# Side-chain replacements in a minibinder against a bacterial GNAT acetyltransferase

Target, a bacterial acetyltransferase of the GNAT family: MQEQDEFQETKDIQIVAYEAKYQSAFKSLNVEWISQYFEMEEADYKALDNTEEHILNKGGKVFVALYEGEPVGVCALIKMNDSVYDFELAKMAVSPKAQGKKIGWLLGQQAVRTAKELGASWLYLEGNTLLKASINLYYKLGFREIKERSSPYKRVNIQMELALK

Starting design, a 70-residue minibinder: MTQEEIKAKLDEYEALIEELMDEIRENGTGDEDGIFDNLLEMYKLKEEAGDEEMAAEYDPVLDAVFDLLM

Predicted complex (target, then binder):
């Protein structure tokens, strides 16, 4: 039985930590879905044009999914200055050319594992229910909807949380 | 809602999702948005129930949707 065929696609996906050479992919993958469905907002430019300053230097992380060495997916843990939430899971994007390979799931799982390793108790995210596959991914990762709170994004219509312990 | 009422609704959503997935498997295309919409309602009902053992009974259909569409 050739069970390796199912895992060959998984074997071809590698999740790596952010490096400067991935900056353009981090931006372009996110700009693609944001501009397709919405308009770019000020907070997007903060994260996507000032990634080291806004995310990495403040204790956040950015993950990159490589398919055959090419960046095809990204997401970020953004450190929050909040009394409840430790990190925001944000800027999740998967190339249309690489959909169907469970890249979002692999990225989300890595982000959750890393947040736990960093000692986080709570994750937060924001989204829009128009992006149905993403919302379902967040539920599968264990996120649950919370009551609305302020957001830097006009496009946000759903906010979710995940207890890590 | 009672736990029995929640389970009845979950069974109904599960059956509908399976029917929609079967149509996609047969035809190569179908109502993906409908699947995601019904699955979202299932997640909300599972949360309302607060019964992890009962909720886990529906993991196979959730996993099947991810295998098919994600």
């Amino acid at each position: 039985m050739q069970e390796q065929d199912e895992f060959q696609e998984t074997k071809d996906i590698q999740i790596v930590a952010y490096e400067a050479k991935y900056q353009s992919a981090f931006k372009s993958l996110n700009v693609e879905w944001i501009s397709q469905y919405f308009e770019m907002e000020e907070a997007d430019y903060k994260a996507l044009d000032n990634t080291e300053e806004h995310i990495l230097n403040k204790g956040g992380k950015v993950f990159v999914a490589l398919y055959e060495g090419e960046p095809v997916g990204v997401c970020a843990l953004i450190k929050m200055n909040d009394s409840v939430y430790d990190f925001e899971l944000a800027k999740m994007a998967v190339s249309p050319k690489a959909q169907g390979k469970k890249i979002g799931w692999l990225l989300g799982q890595q982000a959750v594992r890393t947040a736990k390793e960093l000692g986080a108790s709570w994750l937060y995210l924001e989204g829009n229910t128009l992006l149905k596959a993403s919302i379902n991914l967040y539920y599968k990762l264990g996120f649950r909807e919370i009551k609305e709170r302020s957001s830097p994004y006009k496009r946000v219509n759903i906010q979710m949380e995940l207890a890590l312990k | 809602m009672t736990q029995e009422e929640i389970k009845a609704k979950l069974d109904e959503y599960e059956a509908l999702i399976e029917e929609l997935m079967d149509e996609i498997r047969e035809n190569g295309t179908g109502d993906e948005d409908g699947i995601f919409d019904n699955l979202l309602e299932m997640y909300k009902l599972k949360e309302e129930a607060g019964d992890e053992e009962m909720a886990a009974e529906y993991d196979p259909v959730l996993d099947a949707v991810f295998d098919l569409l994600m």

All structures and outcomes here came from prediction rather than measurement, and real binding may differ.

The site centred on a helical stretch of the target, where A133, I135, L137 and Y139 offered nonpolar surface around the polar N136, flanked by K132 and K140. Nearby lay target W105 and the loop residues G100 to K102, T129, R144 and E145.

On binder helix 2, D33, F36, D37, L39, L40, Y43 and E47 ran along the site from target K132 to R144. Binder helix 3 supplied D63, F66 and D67, followed by the terminal M70. Each trial was made from, and compared with, the best design so far, called the template.

## Trial 1: D63W

D63W gave a predicted loss. On binder helix 3, D63 had formed a salt bridge with target K140, whereas tryptophan lay against K102, W105 and K140. The wider contact apparently did not repay the loss of the charge pair.

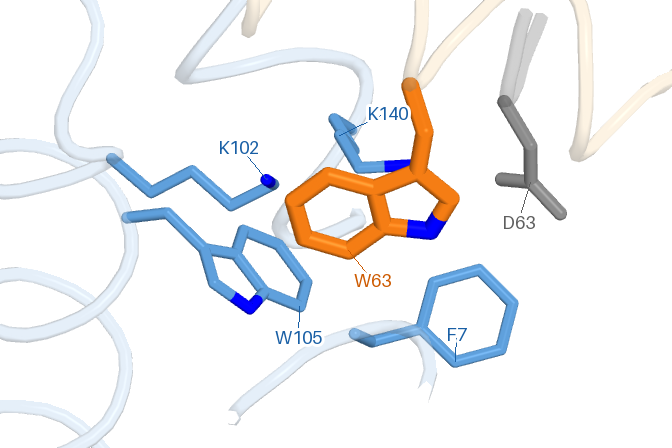
D63W beside target K102, W105 and K140, with the old side chain in gray, the new one in orange and target residues in blue. Dashes in these pictures mark polar contacts in a single prediction; a bond that most other predictions lack is treated as absent in the text.

## Trial 2: L40F

L40F was predicted to be tolerated, with no clear change. Leucine on binder helix 2 had touched target Y139, and the larger phenylalanine reached I135 as well. This nonpolar patch seemed to accept either side chain, and the template kept leucine.

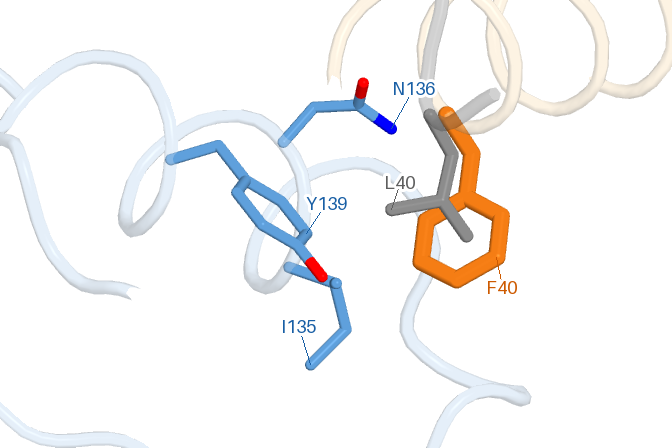
L40F near target I135, N136 and Y139.

## Trial 3: D37L+L39Y+L40I

Predicted affinity fell sharply with D37L+L39Y+L40I. In the template, binder D37 paired with target K132, L39 rested on N136 and L40 on Y139. The variant could not be placed reliably on the target. Removing a salt bridge while reshaping two nearby side chains may have spoiled the fit of helix 2, but no single replacement could be blamed.

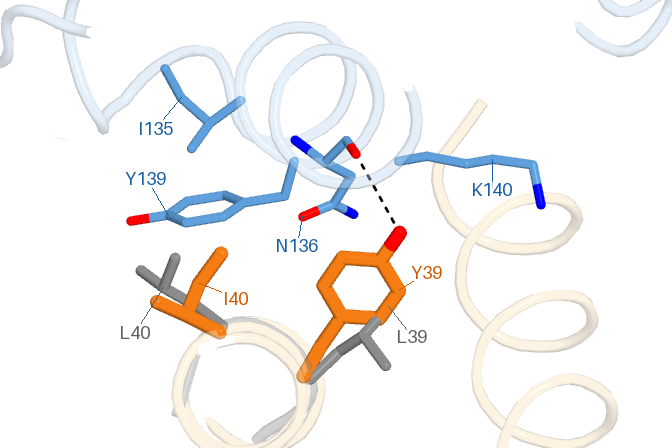
L40I and L39Y with target I135, N136, Y139 and K140.

## Trial 4: D33W+D63W+F66Y

D33W+D63W+F66Y came out far behind in the prediction. Binder D33 had touched target K132, D63 had paired with K140, and F66 had lain against N136, L137 and K140. No dependable binding arrangement emerged for the variant. Trading two acids for bulky rings plausibly suited this lysine-rich site poorly, although only D63W had been tried alone.

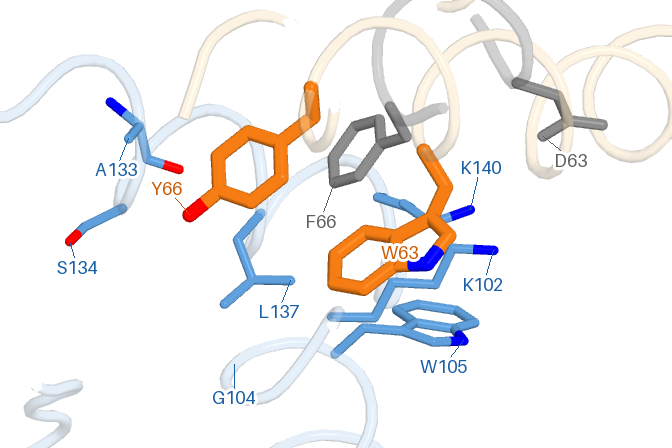
F66Y and D63W among target K102, W105, L137 and K140.

## Trial 5: F66T

F66T left predicted affinity about level and was not kept. The binder's phenylalanine had contacted target N136, L137 and K140, while threonine met K102 and W105. The new contacts may have offset the old ones, suggesting that this template did not need a ring at position 66.

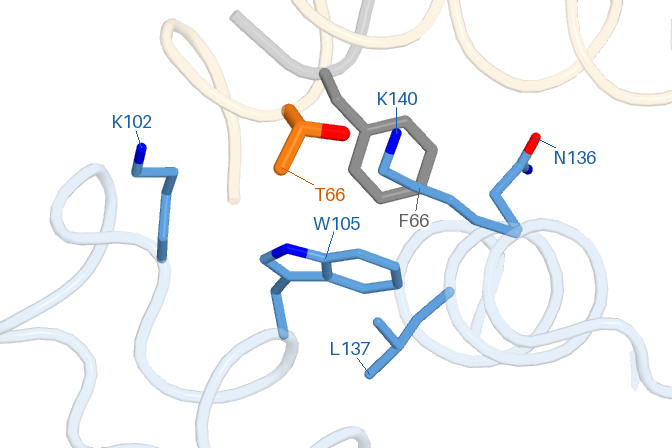
F66T with target K102, W105, N136, L137 and K140.

## Trial 6: L40F+K44E+D63S

L40F+K44E+D63S was predicted to be severely damaging. Binder L40 had contacted target Y139, K44 had only grazed Y139 and E145, and D63 had paired with K140. The variant's position on the target was uncertain. Since L40F alone was tolerated, suspicion fell on removing the salt bridge and placing an acid near target E145.

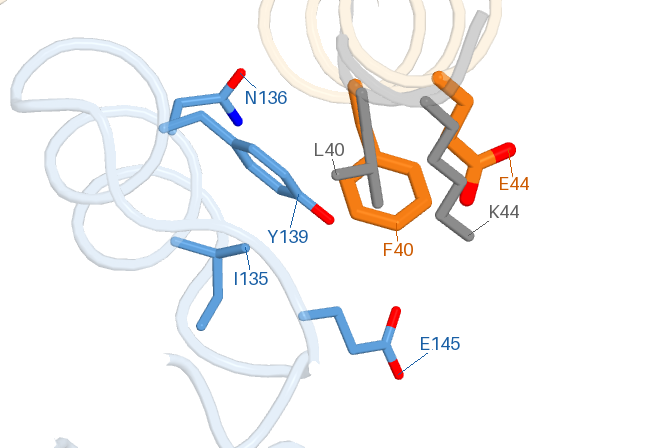
L40F and K44E near target I135, Y139 and E145.

## Trial 7: F36Y+F66E+M70F

The F36Y+F66E+M70F variant was expected to be a weaker binder. Binder Y36 preserved the contacts of F36 with target K132, A133 and N136. Binder E66 formed a salt bridge with target K140 and touched K102, but gave up N136 and L137. At the binder's end, F70 left target A133 and L137 for contact and a backbone hydrogen bond with G100. Withdrawing two side chains from the nonpolar L137 may have outweighed the new polar interactions.

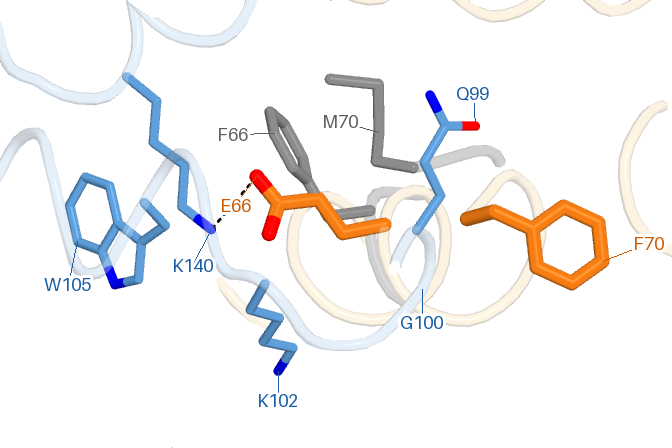
M70F and F66E near target G100, K102, W105 and K140, with the old binder laid onto the new pose.

## Trial 8: D67P

Predicted affinity fell with D67P. Binder D67 had formed a salt bridge with target K102, whereas proline only brushed G100. Proline also lacks the backbone NH that supports a helix, so the cost could have come from the missing charge, distortion of helix 3, or both.

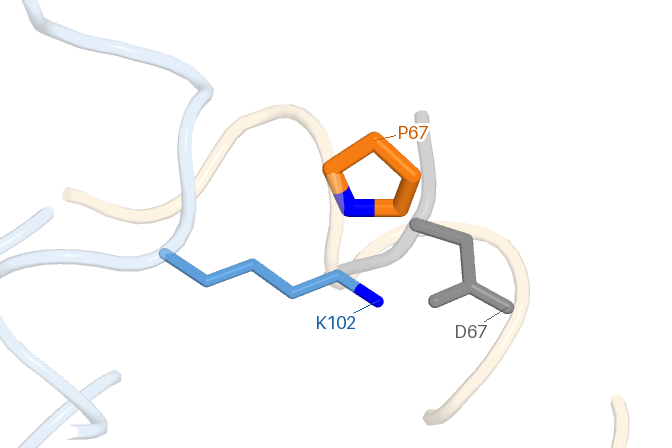
D67P beside target K102.

## Trial 9: L39E

L39E produced a predicted gain. Leucine on binder helix 2 had simply rested against target N136. Glutamate kept that contact and added a hydrogen bond, probably making it a better partner for the polar amide of asparagine. The L39E variant became the template.

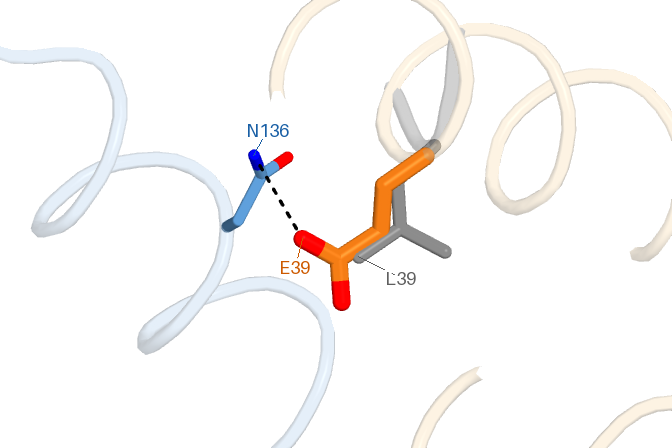
L39E beside target N136.

## Trial 10: M70Y

M70Y came out ahead in the prediction. In the template, binder M70 touched target A133 and made a backbone hydrogen bond with G100. Tyrosine lay against both A133 and L137 and hydrogen-bonded to the A133 backbone, while its own backbone bonded to those of target K101 and K102.

Elsewhere, binder L40 gained contact with target I135 and a backbone hydrogen bond to N136, and binder Y43 also reached N136. A ring with a polar tip seemed well suited to seating the terminus between the target's helix and loop. M70Y was carried forward with L39E.

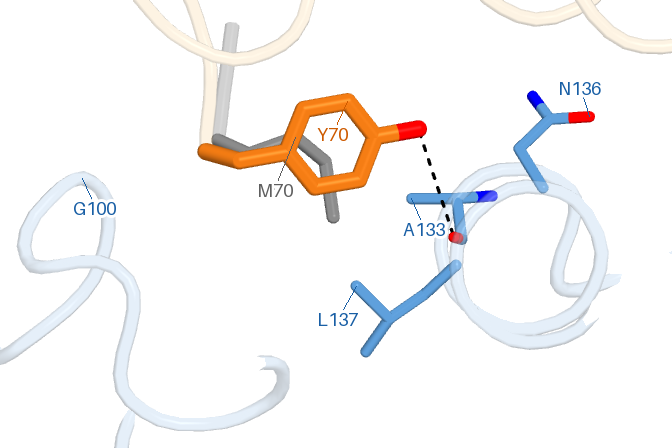
M70Y with target G100, A133, N136 and L137.

## Trial 11: F66W+L69N+Y70D

F66W+L69N+Y70D brought a large predicted loss. Binder F66 by now lay against target K102, W105 and K140, with a backbone hydrogen bond to K102, whereas W66 touched only L137 and K140. Binder position 69 grazed target G100 both before and after.

Binder D70 and D67 formed salt bridges with target K102, but the tyrosine's hydrogen bonds and nonpolar contacts disappeared, as did the helix 2 contacts that had arrived with it. Extra charge pairs apparently could not make up for these combined losses.

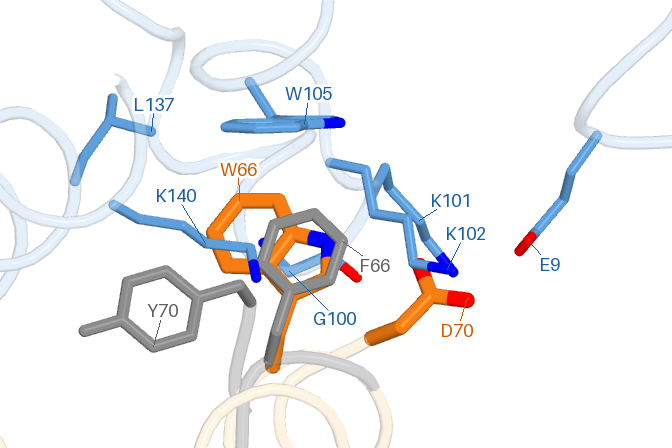
Y70D and F66W near target K101, K102, W105, L137 and K140, with the old binder superimposed on the new pose.

## Trial 12: F36R+E39L+F66D

With F36R+E39L+F66D, the design was expected to be a much weaker binder. Binder F36 had covered target K132 and A133, E39 had hydrogen-bonded to N136, and F66 had met K102, W105 and K140. No trustworthy complex was obtained. Undoing L39E probably contributed, as may have replacing two rings with charges, including an arginine beside the positive K132.

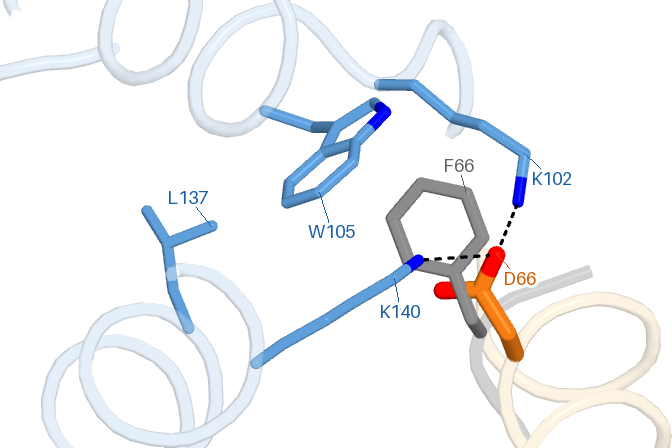
F66D with target K102, W105, L137 and K140.

## Trial 13: D51S

D51S made no appreciable difference in the prediction, and the template stayed unchanged. Neither residue at this binder loop position made lasting contact with the target. Binder L40 lost contact with target I135, and Y70 lost its hydrogen bond to the A133 backbone, which suggested that neither interaction was essential.

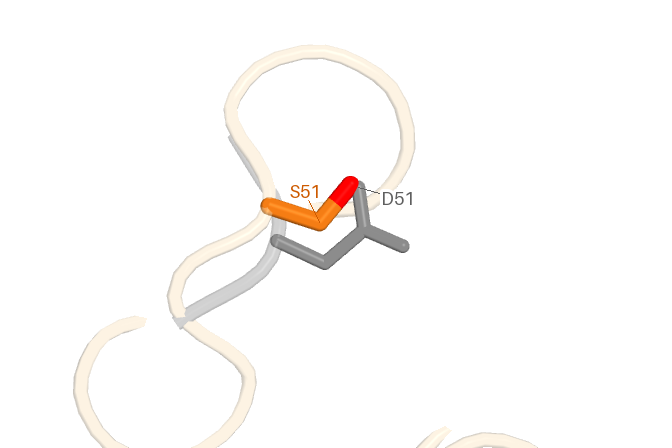
D51S, with no target residue close enough to be drawn.

## Trial 14: F66R

F66R was predicted to be damaging. Arginine stayed against target W105 and K140 but lost the phenylalanine's interactions with K102. Target K140 changed partners, leaving binder D63 for a salt bridge with E39 and hydrogen bonds with Y43 and the L62 backbone. Binder Y70 also lost its hydrogen bond to target A133. A positive side chain between two target lysines was plausibly unfavorable despite the new bonds.

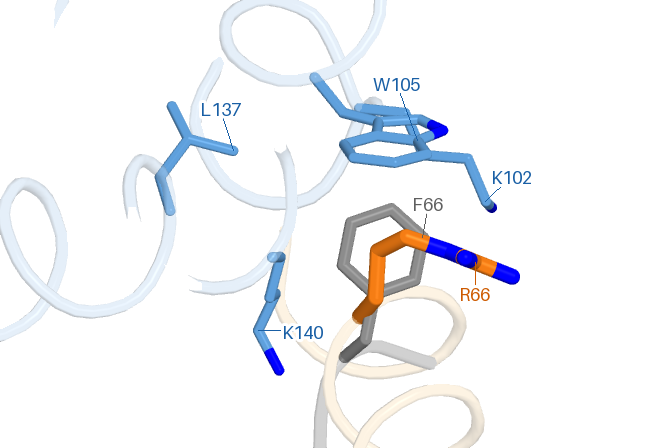
F66R among target K102, W105, L137 and K140.

## Trial 15: F36L+L40F+K46L

Predicted affinity rose with F36L+L40F+K46L. The smaller binder L36 released target K132 but kept its contact with A133 and backbone hydrogen bond to N136. Binder F40 retained the leucine's interactions with target I135, N136 and Y139 and extended to T129 and K132. Position 46 made no consistent target contact as either lysine or leucine.

Farther along helix 2, binder E47 gained a hydrogen bond to target Y139 and contact with E145, despite their like charges. Binder D37 and Y43 lost packing against target K132 and K140, respectively, and Y70 lost its hydrogen bond to A133.

L40F alone had been neutral in the starting design, so shrinking residue 36 may have made room for the ring. The trial did not separate the three replacements, and all entered the template.

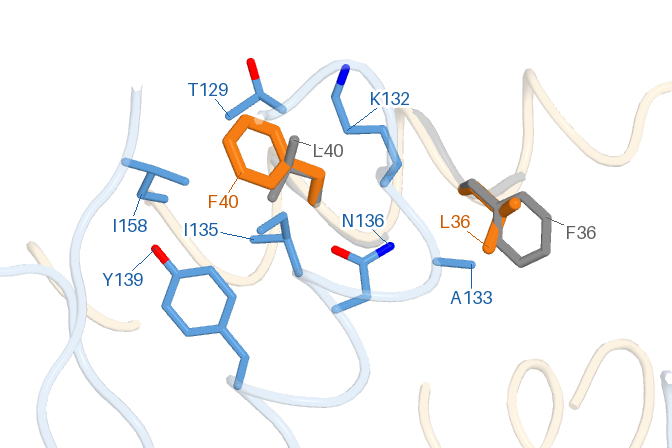
L40F and F36L with target T129, K132, A133, I135, N136 and Y139.

## Trial 16: F66D

F66D fell far behind the template in the prediction. Aspartate formed a salt bridge with target K140 but gave up the ring's contacts with K102 and W105. Binder Y70 also left target L137, and E47 no longer lay against E145. New interactions, including a salt bridge from binder D67 to target K102, did not compensate. Since arginine had also been unfavorable and threonine tolerated, each in an earlier template, position 66 appeared to disfavor charge of either sign.

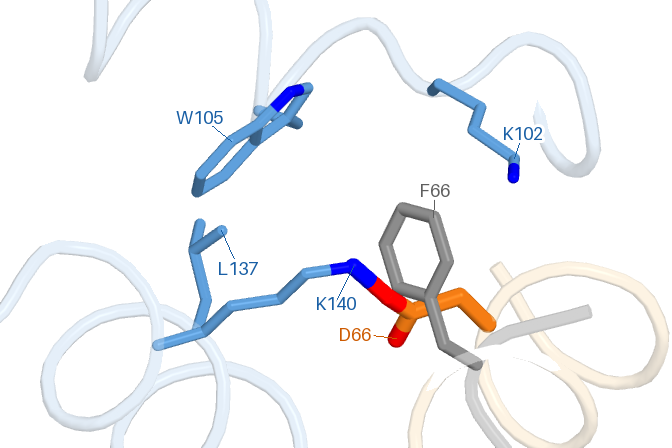
F66D beside target K102, W105, L137 and K140.

## Trial 17: K44N+F66Y+Y70E

A large predicted loss followed K44N+F66Y+Y70E. In this template binder K44 formed a salt bridge with target E145, which asparagine exchanged for a hydrogen bond to Y139. Binder Y66 kept the phenylalanine's contacts and added a hydrogen bond to the backbone of target W105.

Binder E70 shifted the terminal backbone bonds from target K101 and K102 to G100 and K101, and left A133 and L137. Binder D67 gained a salt bridge with target K102, while F40 lost its backbone bond to N136. As in trial 11, an acid at position 70 accompanied lost nonpolar contact, though its share of the cost was not isolated.

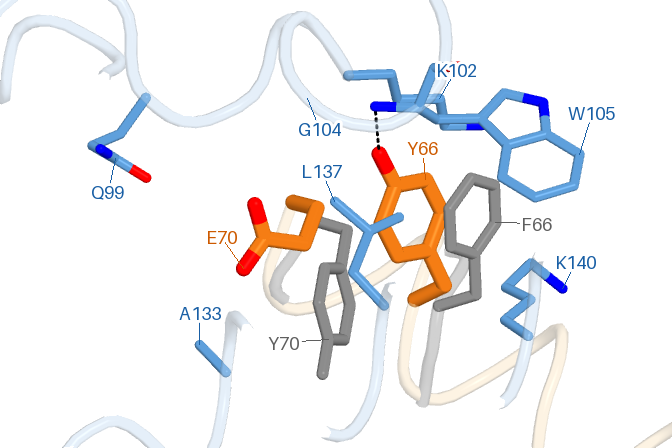
Y70E and F66Y near target K102, W105, A133, L137 and K140.

## Trial 18: K44L+D63L+F66Y

Predicted affinity dropped steeply with K44L+D63L+F66Y. Binder K44 and D63 had paired with target E145 and K140, and F66 had lain against K102, W105 and K140. The variant's placement was too uncertain to assign contacts. Leucine could sustain neither salt bridge, which offered a likely explanation, although a cost from F66Y could not be excluded.

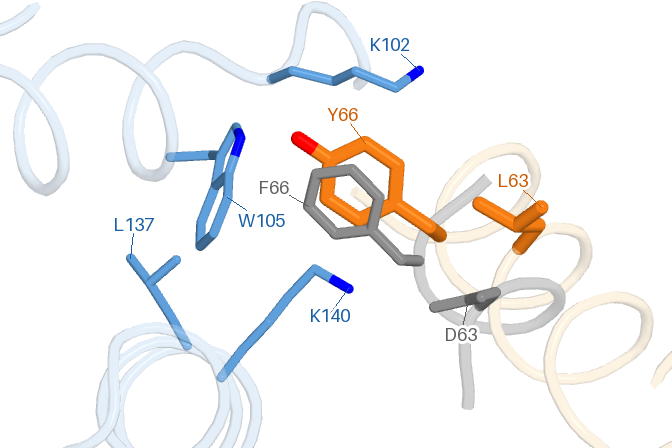
F66Y and D63L with target K102, W105, L137 and K140.

## Trial 19: E39H

E39H came out behind in the prediction. Like glutamate, histidine touched target N136 and hydrogen-bonded to it, so the local contacts did not explain the result. Elsewhere, binder F66 moved from target K102 and W105 to N136 and L137, while Y70 left L137 and gained a backbone bond with G100. That rearrangement may have contributed.

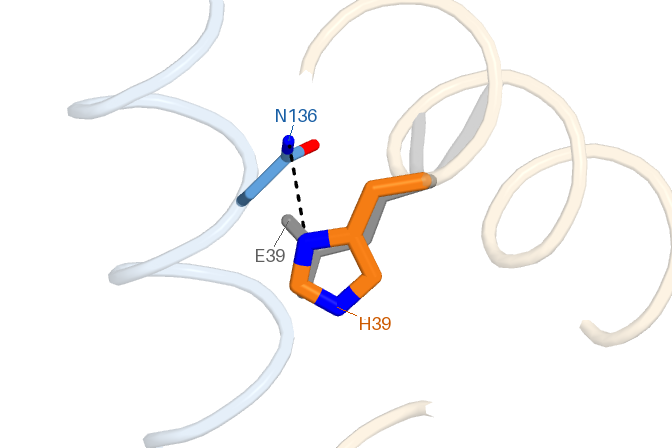
E39H beside target N136.

## The final design: F36L+L39E+L40F+K46L+M70Y

The best design overall was the template from trial 15: MTQEEIKAKLDEYEALIEELMDEIRENGTGDEDGILDNEFEMYKLLEEAGDEEMAAEYDPVLDAVFDLLY

It was expected to be a much stronger binder than the starting design, and its interface was predicted with confidence.

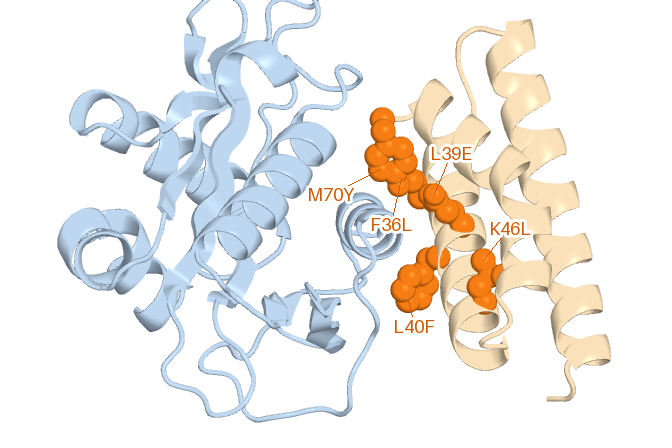
The whole final complex, with the target in pale blue, the binder in pale orange and side chains that differ from the start as orange spheres.

## What this target wants from a binder

On binder helix 2, the predictions favored glutamate at position 39, over leucine or histidine, to hydrogen-bond with target N136. They also favored nonpolar cover around it, with binder L36 on target A133, F40 across T129, K132, I135 and Y139, and Y43 on N136 and Y139. The advantage of L36 and F40 appeared only together, alongside L46.

At the binder's end, the predictions favored tyrosine at position 70, covering target A133 and L137 while its backbone bonded to K101 and K102. Position 66 suited an uncharged side chain against target K102 and W105, with phenylalanine retained and threonine tolerated in the starting design. Salt bridges from binder D37, K44 and D63 to target K132, E145 and K140, respectively, completed the interface.

The predictions argued against a charge at binder position 66, tryptophan at 63 and proline at 67. Combinations that put an acid at 70 or removed those salt bridges also fared poorly, and new charge pairs did not rescue variants that had given up nonpolar contact at positions 66 and 70.